Researcher: The target is a tetratricopeptide repeat protein from Bacteroidota, or possibly one domain of it. The site is a mostly helical surface, and the binder is a nanobody.

Target sequence: MSNRLDQLRALLADEPRDTFLRYAIALELKRLERTDEALADLEALVRDEPKHIATYYQLATMLTDAGRTKEAIEACEAGALQCIVVGDRKTRAELLGLKESLEEEQA

Starting nanobody: QVQLVESGGGLVQPGGSLRLSCAASGFTISDSYMTWVRQAPGKGPEWIAVIVDDTSYFRTDSTKGRFTISRDNAKNTLYLQMTSLKPEDTALYYCAKLDPYTLEIEYRGPGTQVTVSS

In silico complex, binder last:
């Protein structure tokens, strides 16, 4: 049964700009290995909801897995800046840790 | 230690109402993504409602207009107000805390049974 993606999309039809639903759909697309679609949705979500911190984290990790290291570093930096704005010290530390790891791989 | 304890279930006639409660301890409910999920016999789990902050929440189509999620941050308690209950609402209802990054259930309660029958 169940197509979780279909359920989420039905809910989104009633709330088309809902940040949680858009994020949940992107994660479901990632789980289904529809990575290009998930990345596109996350990139749009960063533009539309720049204070939604989890989006930067997912974007950075997926870009890393796709070998798009420079873009992953940029996502970490943008997310870390927004963490200051919203006061999320834990996530900032995680994003900066990922950035540092990626920079070491490029050295 | 994180704990979630649901209450308020029971046997109710079609058209009736129930208010489910979910008392949380070991974490602050206002800082968390909280959800109600139901599990009916022979069916997969179904998301009923999610509350992300005081201004954002949603419900599934099957319960739209009948169920309302809310919370009392001072009591660290999540609620599900259920009205116009139907036999197809019969299920085990549990609350859960979602991981904000993966949206997977981090913690859930044991659930409270709701049975709608004449």
């Amino acid at each position: 049964m169940s197509n979780r993606l279909d359920q989420l999309r039905a809910l989104l039809a009633d709330e088309p700009r809902d940040t949680f639903l858009r994020y949940a759909i992107a994660l479901e697309l990632k789980r289904l290995e529809r990575t290009d679609e998930a990345l596109a949705d996350l990139e749009a979500l960063v533009r539309d909801e720049p204070k939604h911190i989890a989006t930067y984290y997912q974007l950075a990790t997926m870009l890393t897995d796709a070998g798009r290291t420079k873009e992953a570093i940029e996502a970490c930096e943008a997310g870390a800046l927004q963490c200051i704005v919203v006061g999320d010290r834990k996530t900032r530390a995680e994003l900066l840790g990922l950035k540092e790891s990626l920079e070491e791989e490029q050295a | 230690q994180v704990q979630l304890v649901e209450s308020g279930g029971g046997l109710v006639q079609p058209g009736g109402s129930l208010r489910l409660s979910c008392a949380a301890s070991g974490f602050t409910i206002s800082d968390s993504y909280m959800t109600w999920v139901r599990q009916a016999p022979g069916k997969g789990p179904e998301w009923i409602a999610v509350i992300v902050d005081d201004t954002s929440y949603f419900r599934t189509d099957s319960t739209k207009g009948r169920f309302t999620i809310s919370r009392d941050n001072a009591k660290n308690t999540l609620y599900l107000q259920m009205t116009s209950l139907k036999p197809e609402d019969t299920a085990l209802y549990y609350c859960a805390k979602l991981d904000p990054y993966t949206l997977e259930i981090e913690y859930r309660g044991p659930g409270t049974q709701v049975t709608v029958s004449s």

How do they fit together?

Modeller: All structures and binding outcomes here are computed predictions, not measurements. Numbering runs sequentially along each chain, without an antibody scheme. Target F20 is surrounded by binder Y33 in CDR1, W47 in the framework, V50, V52 and F58 in CDR2, and L98 and L103 in CDR3. Binder Y101, also in CDR3, hydrogen-bonds through its backbone to target Y23 and Q58. Each variant is compared with the reference, meaning the best design so far.

Researcher: If I introduce L103F into the binder, does predicted binding go down?

Modeller: Yes, it drops sharply. Binder L103 rests against target F20, Y23, A24 and L27, and with phenylalanine no reliable pose emerges. That leaves no new contacts to explain the loss.

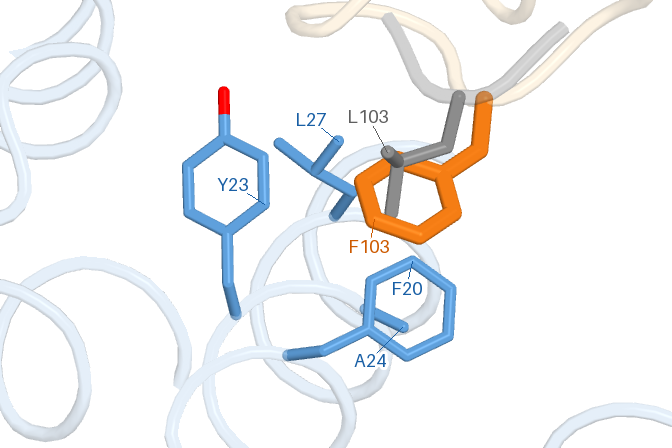
L103F beside target F20, Y23, A24 and L27, with the old side chain gray, the new one orange and target residues blue. Here and below, any dashes link polar atoms that lie close in one sampled model; the text counts only contacts that most of the models share.

Researcher: How does L103Y compare with the reference in predicted affinity?

Modeller: It matches closely, and leucine stays. Tyrosine covers the same patch and adds a hydrogen bond to the backbone of target F20. Ring size alone therefore cannot explain the phenylalanine result; perhaps the hydroxyl's bond offsets a cost of fitting the ring.

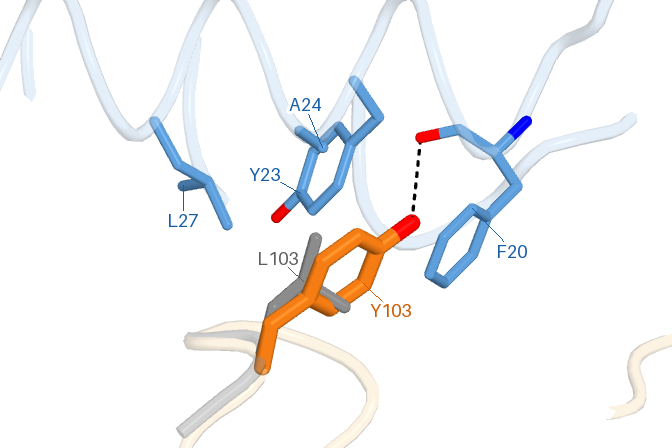
L103Y beside target F20, Y23, A24 and L27.

Researcher: Would Y33N+F58V+L98R be expected to give me a better binder?

Modeller: No, a worse one. All the original residues lie against target F20, and binder F58 also meets target L21. The variant cannot be placed reliably. Losing hydrophobic cover is a plausible cause, but no single change can be blamed.

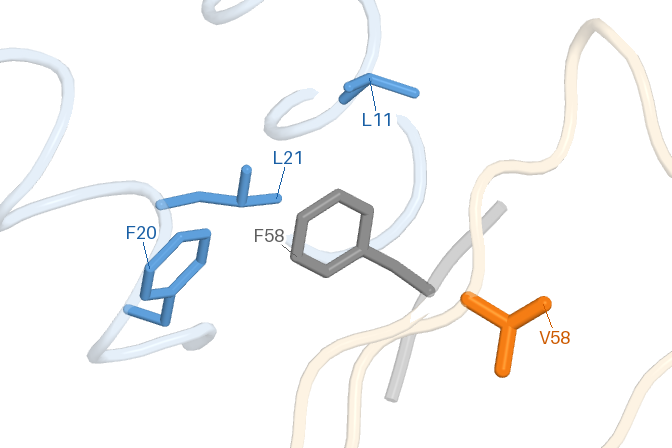
F58V with target L11, F20 and L21.

Researcher: Is Y33D alone predicted to bind more strongly or more weakly?

Modeller: Much more weakly. The tyrosine lies against target F20, while the aspartate variant has no dependable pose. A carboxylate is costly to strip of water, which may make it a poor neighbour for that ring.

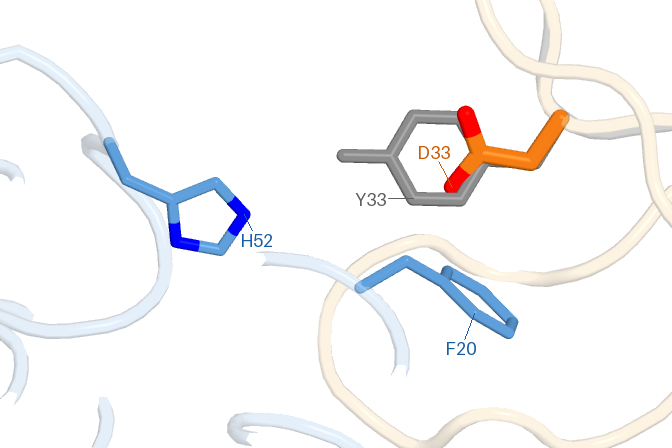
Y33D, laid onto the reference pose, with target F20 and H52.

Researcher: If I introduce T102P, does computed binding fall?

Modeller: Yes, steeply. Binder T102 only grazes target L27, yet proline leaves no convincing pose. Proline restricts the backbone and removes its amide hydrogen, so it may distort CDR3 between the contacting residues Y101 and L103.

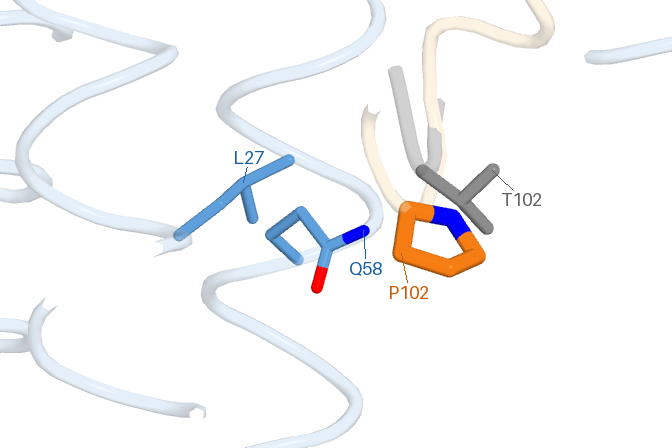
T102P, laid onto the reference pose, with target L27 and Q58.

Researcher: How does the modelled affinity of Y101I compare?

Modeller: It far outperforms the reference and takes its place. The tyrosine lies against target A54, Y57 and T91 and hydrogen-bonds to T91. Isoleucine gives up that bond but keeps the contact with target Y57 and the backbone bonds to target Y23 and Q58. Elsewhere, binder T60 gains a hydrogen bond to target Q7. The smaller hydrophobic side chain may let the whole nanobody settle better.

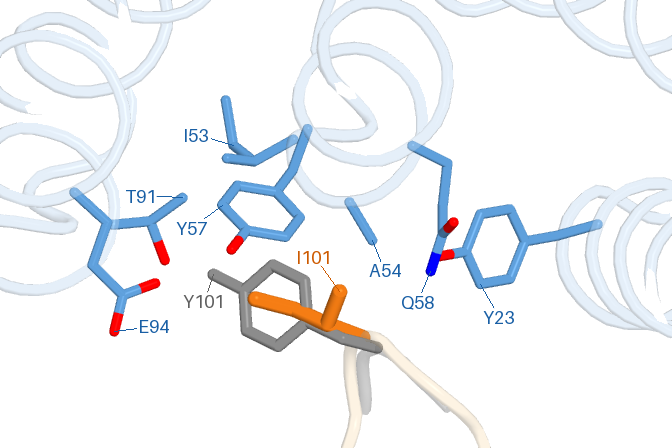
Y101I among target Y23, A54, Y57, Q58 and T91.

Researcher: Would adding T102L give me a better predicted binder?

Modeller: No, a worse one. Either side chain merely brushes target L27 and Q58, but the bond from binder T60 to target Q7 disappears. As with proline, the effect may come through loop shape and how it seats the binder.

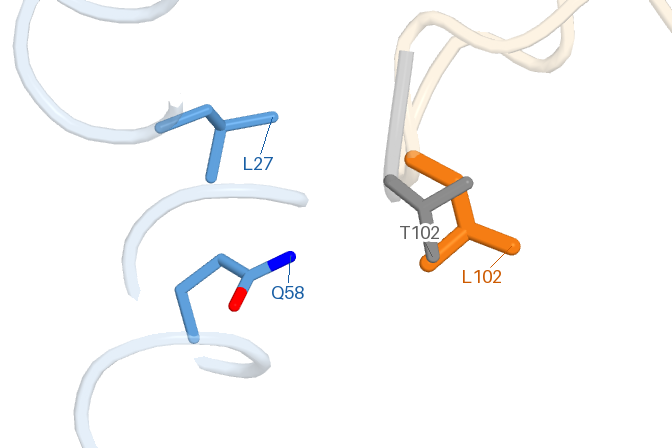
T102L near target L27 and Q58.

Researcher: Which describes Y33H+V50K+T55K in the predictions, stronger or weaker?

Modeller: Stronger, so all three changes carry forward. In CDR2, binder T55 has no lasting contact, whereas K55 forms salt bridges with E15 and D18 on a target loop. Binder K50 still touches target F20, while H33 loses steady contact. Binder Y57 now lies against target D18 and F20 and hydrogen-bonds to D18, as binder F58 leaves target D18, F20 and L21. Charge pairing plausibly helps, though the changes are not separated.

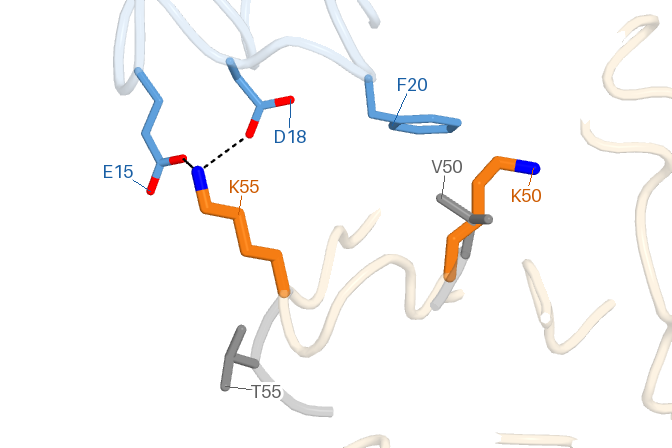
T55K and V50K with target E15, D18 and F20.

Researcher: If I introduce V52T, does predicted binding go down?

Modeller: Yes, by a lot. Both residues touch target F20, so the contacts alone don't explain it. Threonine has nearly valine's shape with a hydroxyl replacing a methyl, which suggests a penalty for burying a polar group there.

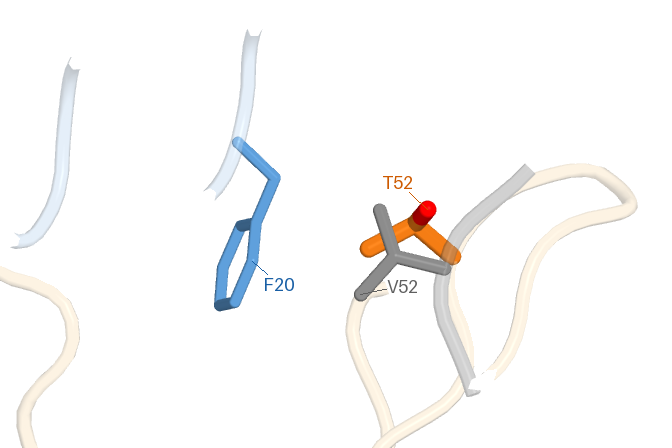
V52T beside target F20.

Researcher: Where does V52S+P100Q+L103I stand in computed affinity?

Modeller: Far short of the reference. Serine loses valine's contact with target F20. In CDR3, glutamine skims target Y23 and A54 as proline does, plus D88, and isoleucine keeps leucine's partners. The threonine result makes binder position 52 a suspect, although the other changes may contribute.

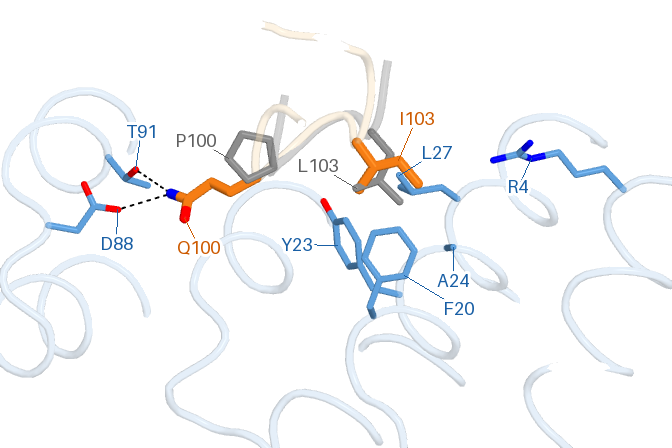
L103I and P100Q with target F20, Y23, A24, L27 and D88.

Researcher: Should I expect a better binder from F58R?

Modeller: No, a far worse one. Binder F58 by now only grazes target L11, and arginine finds no steady partner. The pose shifts: binder W47 gains target L8 and F20, but binder K55 loses its salt bridges and binder Y57 its bond to target D18. The phenylalanine may help hold CDR2 in position.

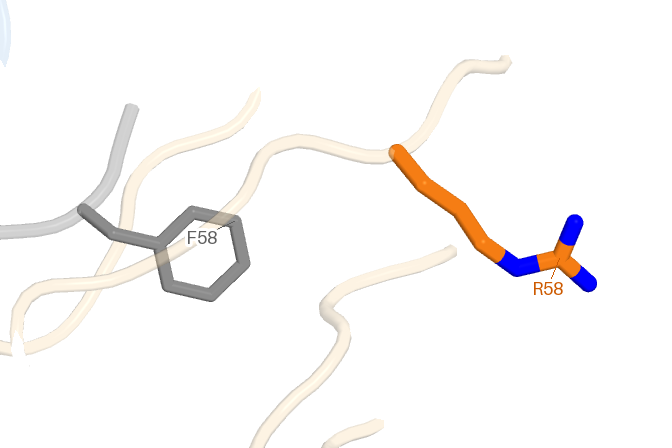
F58R, with the old binder laid onto the new pose.

Researcher: Is binder Y57F modelled as stronger or weaker?

Modeller: Far weaker. The ring still lies against target D18, F20 and L21, but the hydrogen bond to D18 is gone. Since only the hydroxyl is removed, that bond to the carboxylate probably matters a great deal.

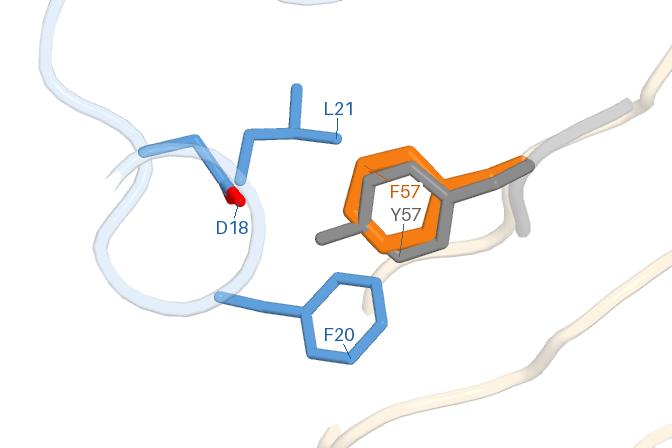
Binder Y57F beside target D18, F20 and L21.

Researcher: With Y57D+P100L+I101W, does predicted binding drop?

Modeller: Yes, heavily, and no trustworthy pose remains. Aspartate replaces the hydrogen-bond donor to target D18 with a like charge, and tryptophan may crowd target A54 and Y57 where isoleucine fits. Losing proline could also loosen CDR3. These possibilities cannot be told apart.

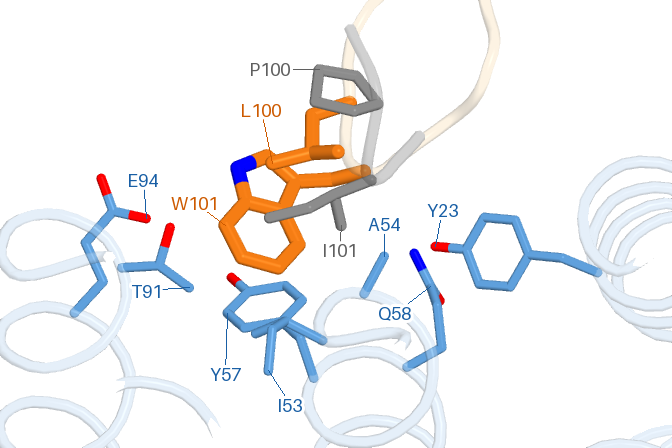
I101W and P100L with target Y23, A54, Y57, Q58 and T91.

Researcher: How does F58W+P100A+I101M compare in predicted affinity?

Modeller: It falls short of the reference. Binder positions 58 and 100 keep their glancing contacts. Methionine preserves isoleucine's backbone bonds and packing and also reaches target T91. The contacts don't account for the loss.

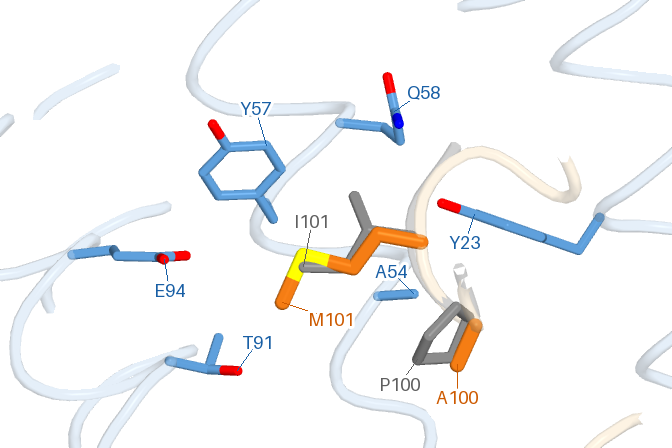
I101M and P100A with target Y23, A54, Y57, Q58 and T91.

Researcher: Would ordering S56P+Y57K+I101K get me a better predicted binder?

Modeller: No, a much worse one, with no reliable placement. Binder S56 has no steady contact to lose, but proline could bend CDR2. The lysines remove the tyrosine that bonds to target D18 and put a charge where isoleucine meets target A54 and Y57. Any of these could hurt.

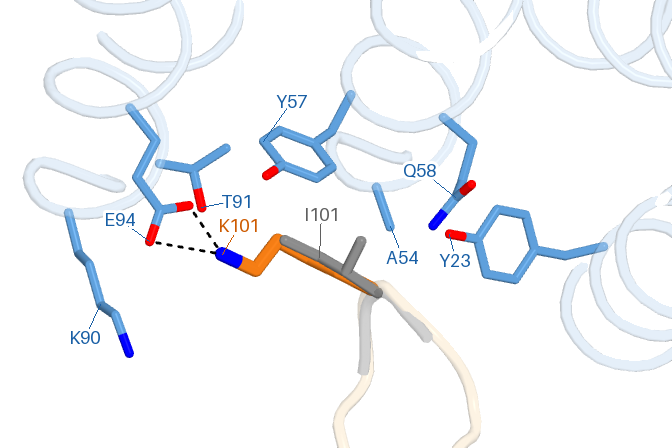
I101K with target Y23, A54, Y57, Q58, K90 and E94.

Researcher: Is K55T+S56V+I101K computed to be stronger or weaker?

Modeller: Much weaker, and its pose is uncertain. Threonine cannot form the salt bridges to target E15 and D18, and lysine again replaces the hydrophobic binder I101. Both variants containing I101K fare badly, but neither isolates it.

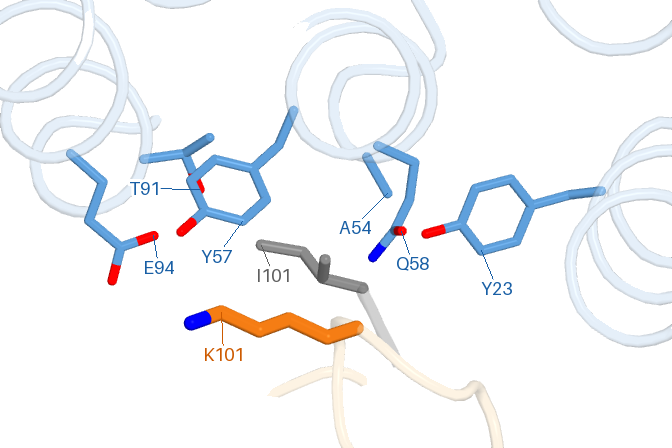
I101K with target Y23, A54, Y57, Q58, T91 and E94.

Researcher: If I introduce Y57R in the binder, does modelled binding go down?

Modeller: Yes, greatly. Arginine might seem suited to target E15 and D18, but it hardly reaches them, and tyrosine's packing and hydrogen bond are lost. Binder K55 also loses its salt bridges. Binder F58 returns to target F20 and L21, and binder W47 meets target L8, apparently without making up the difference.

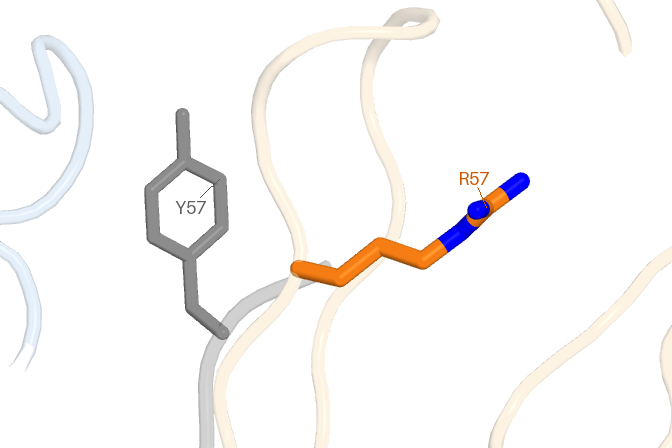
Binder Y57R, with the old binder laid onto the new pose.

Researcher: How does the expected affinity of K50F+Y57N+I101E compare?

Modeller: It falls far below the reference, with no credible pose. Asparagine probably cannot span target D18, F20 and L21 as tyrosine does, and glutamate brings charge to the patch at target A54 and Y57. Whatever phenylalanine does beside target F20 is masked by the other changes.

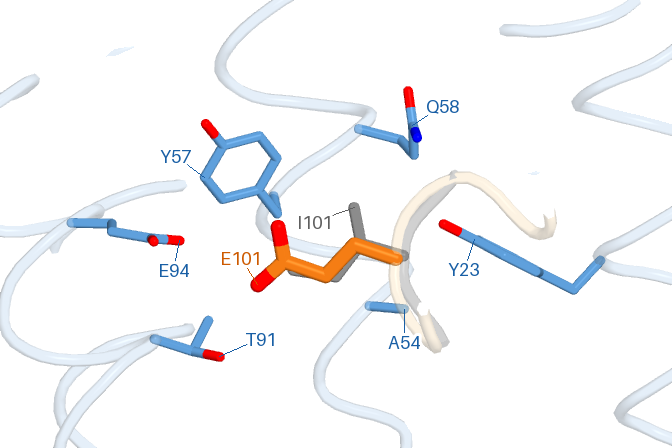
I101E, laid onto the reference pose, with target Y23, A54, Y57, Q58 and E94.

Researcher: Would K50Y give me a better predicted binder?

Modeller: Yes, a better one, and it becomes the reference. Tyrosine keeps lysine's contact with target F20, adds target L8 and hydrogen-bonds to target R4. Binder W47 also gains contact with target R4, and binder T60 with target L11. A ring with a polar tip seems to suit this spot, where hydrophobic residues border an arginine that could repel lysine.

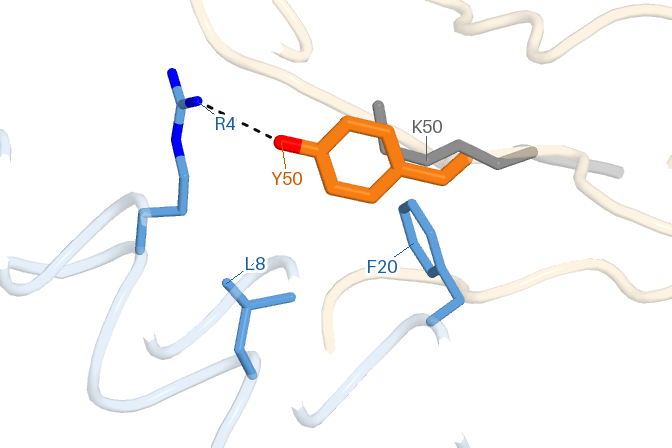
K50Y beside target R4, L8 and F20.

Researcher: Which design is best overall?

Modeller: The one carrying Y33H+V50Y+T55K+Y101I relative to the start. It is predicted to bind far better than the starting nanobody, with a confidently modelled interface.

Its sequence: QVQLVESGGGLVQPGGSLRLSCAASGFTISDSHMTWVRQAPGKGPEWIAYIVDDKSYFRTDSTKGRFTISRDNAKNTLYLQMTSLKPEDTALYYCAKLDPITLEIEYRGPGTQVTVSS

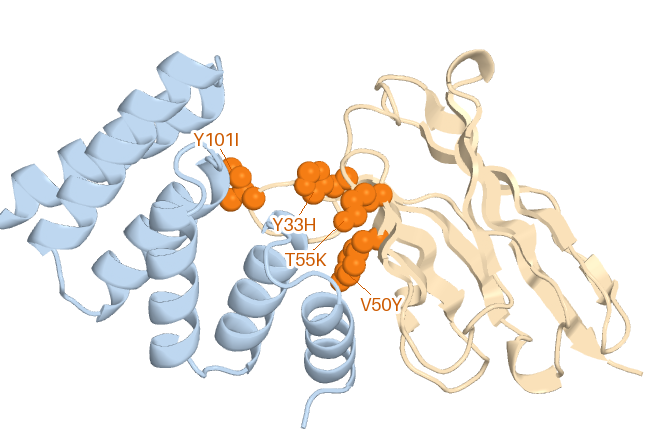
The final complex, with the target pale blue, the binder pale orange and side chains that differ from the start as orange spheres.

Researcher: What does this target want from a binder?

Modeller: The predictions favor a largely hydrophobic enclosure for target F20, supplied in this design by binder H33, Y50, V52, Y57 and L103. Position 52 does best with nonpolar valine, position 103 takes leucine or tyrosine, and tyrosine at 50 extends the contact to target R4 and L8.

At the target's acidic loop, they favor binder K55 pairing with target E15 and D18, and binder Y57 offering both a ring and a hydroxyl. At binder position 101, they favor compact, hydrophobic isoleucine against target A54, Y57 and T91, with its backbone bonded to target Y23 and Q58. The binder's framework contributes too, through W47, T60 and D61 around target Q7.

They argue against aspartate at binder position 33, small polar residues at 52, phenylalanine at 103 and replacing the tyrosine at 57. Charge or great bulk at 101 also looks unfavorable, though the charged and tryptophan variants carry other changes too. Finally, they favor keeping binder F58 and T102, which hardly touch the target but may position the residues that do.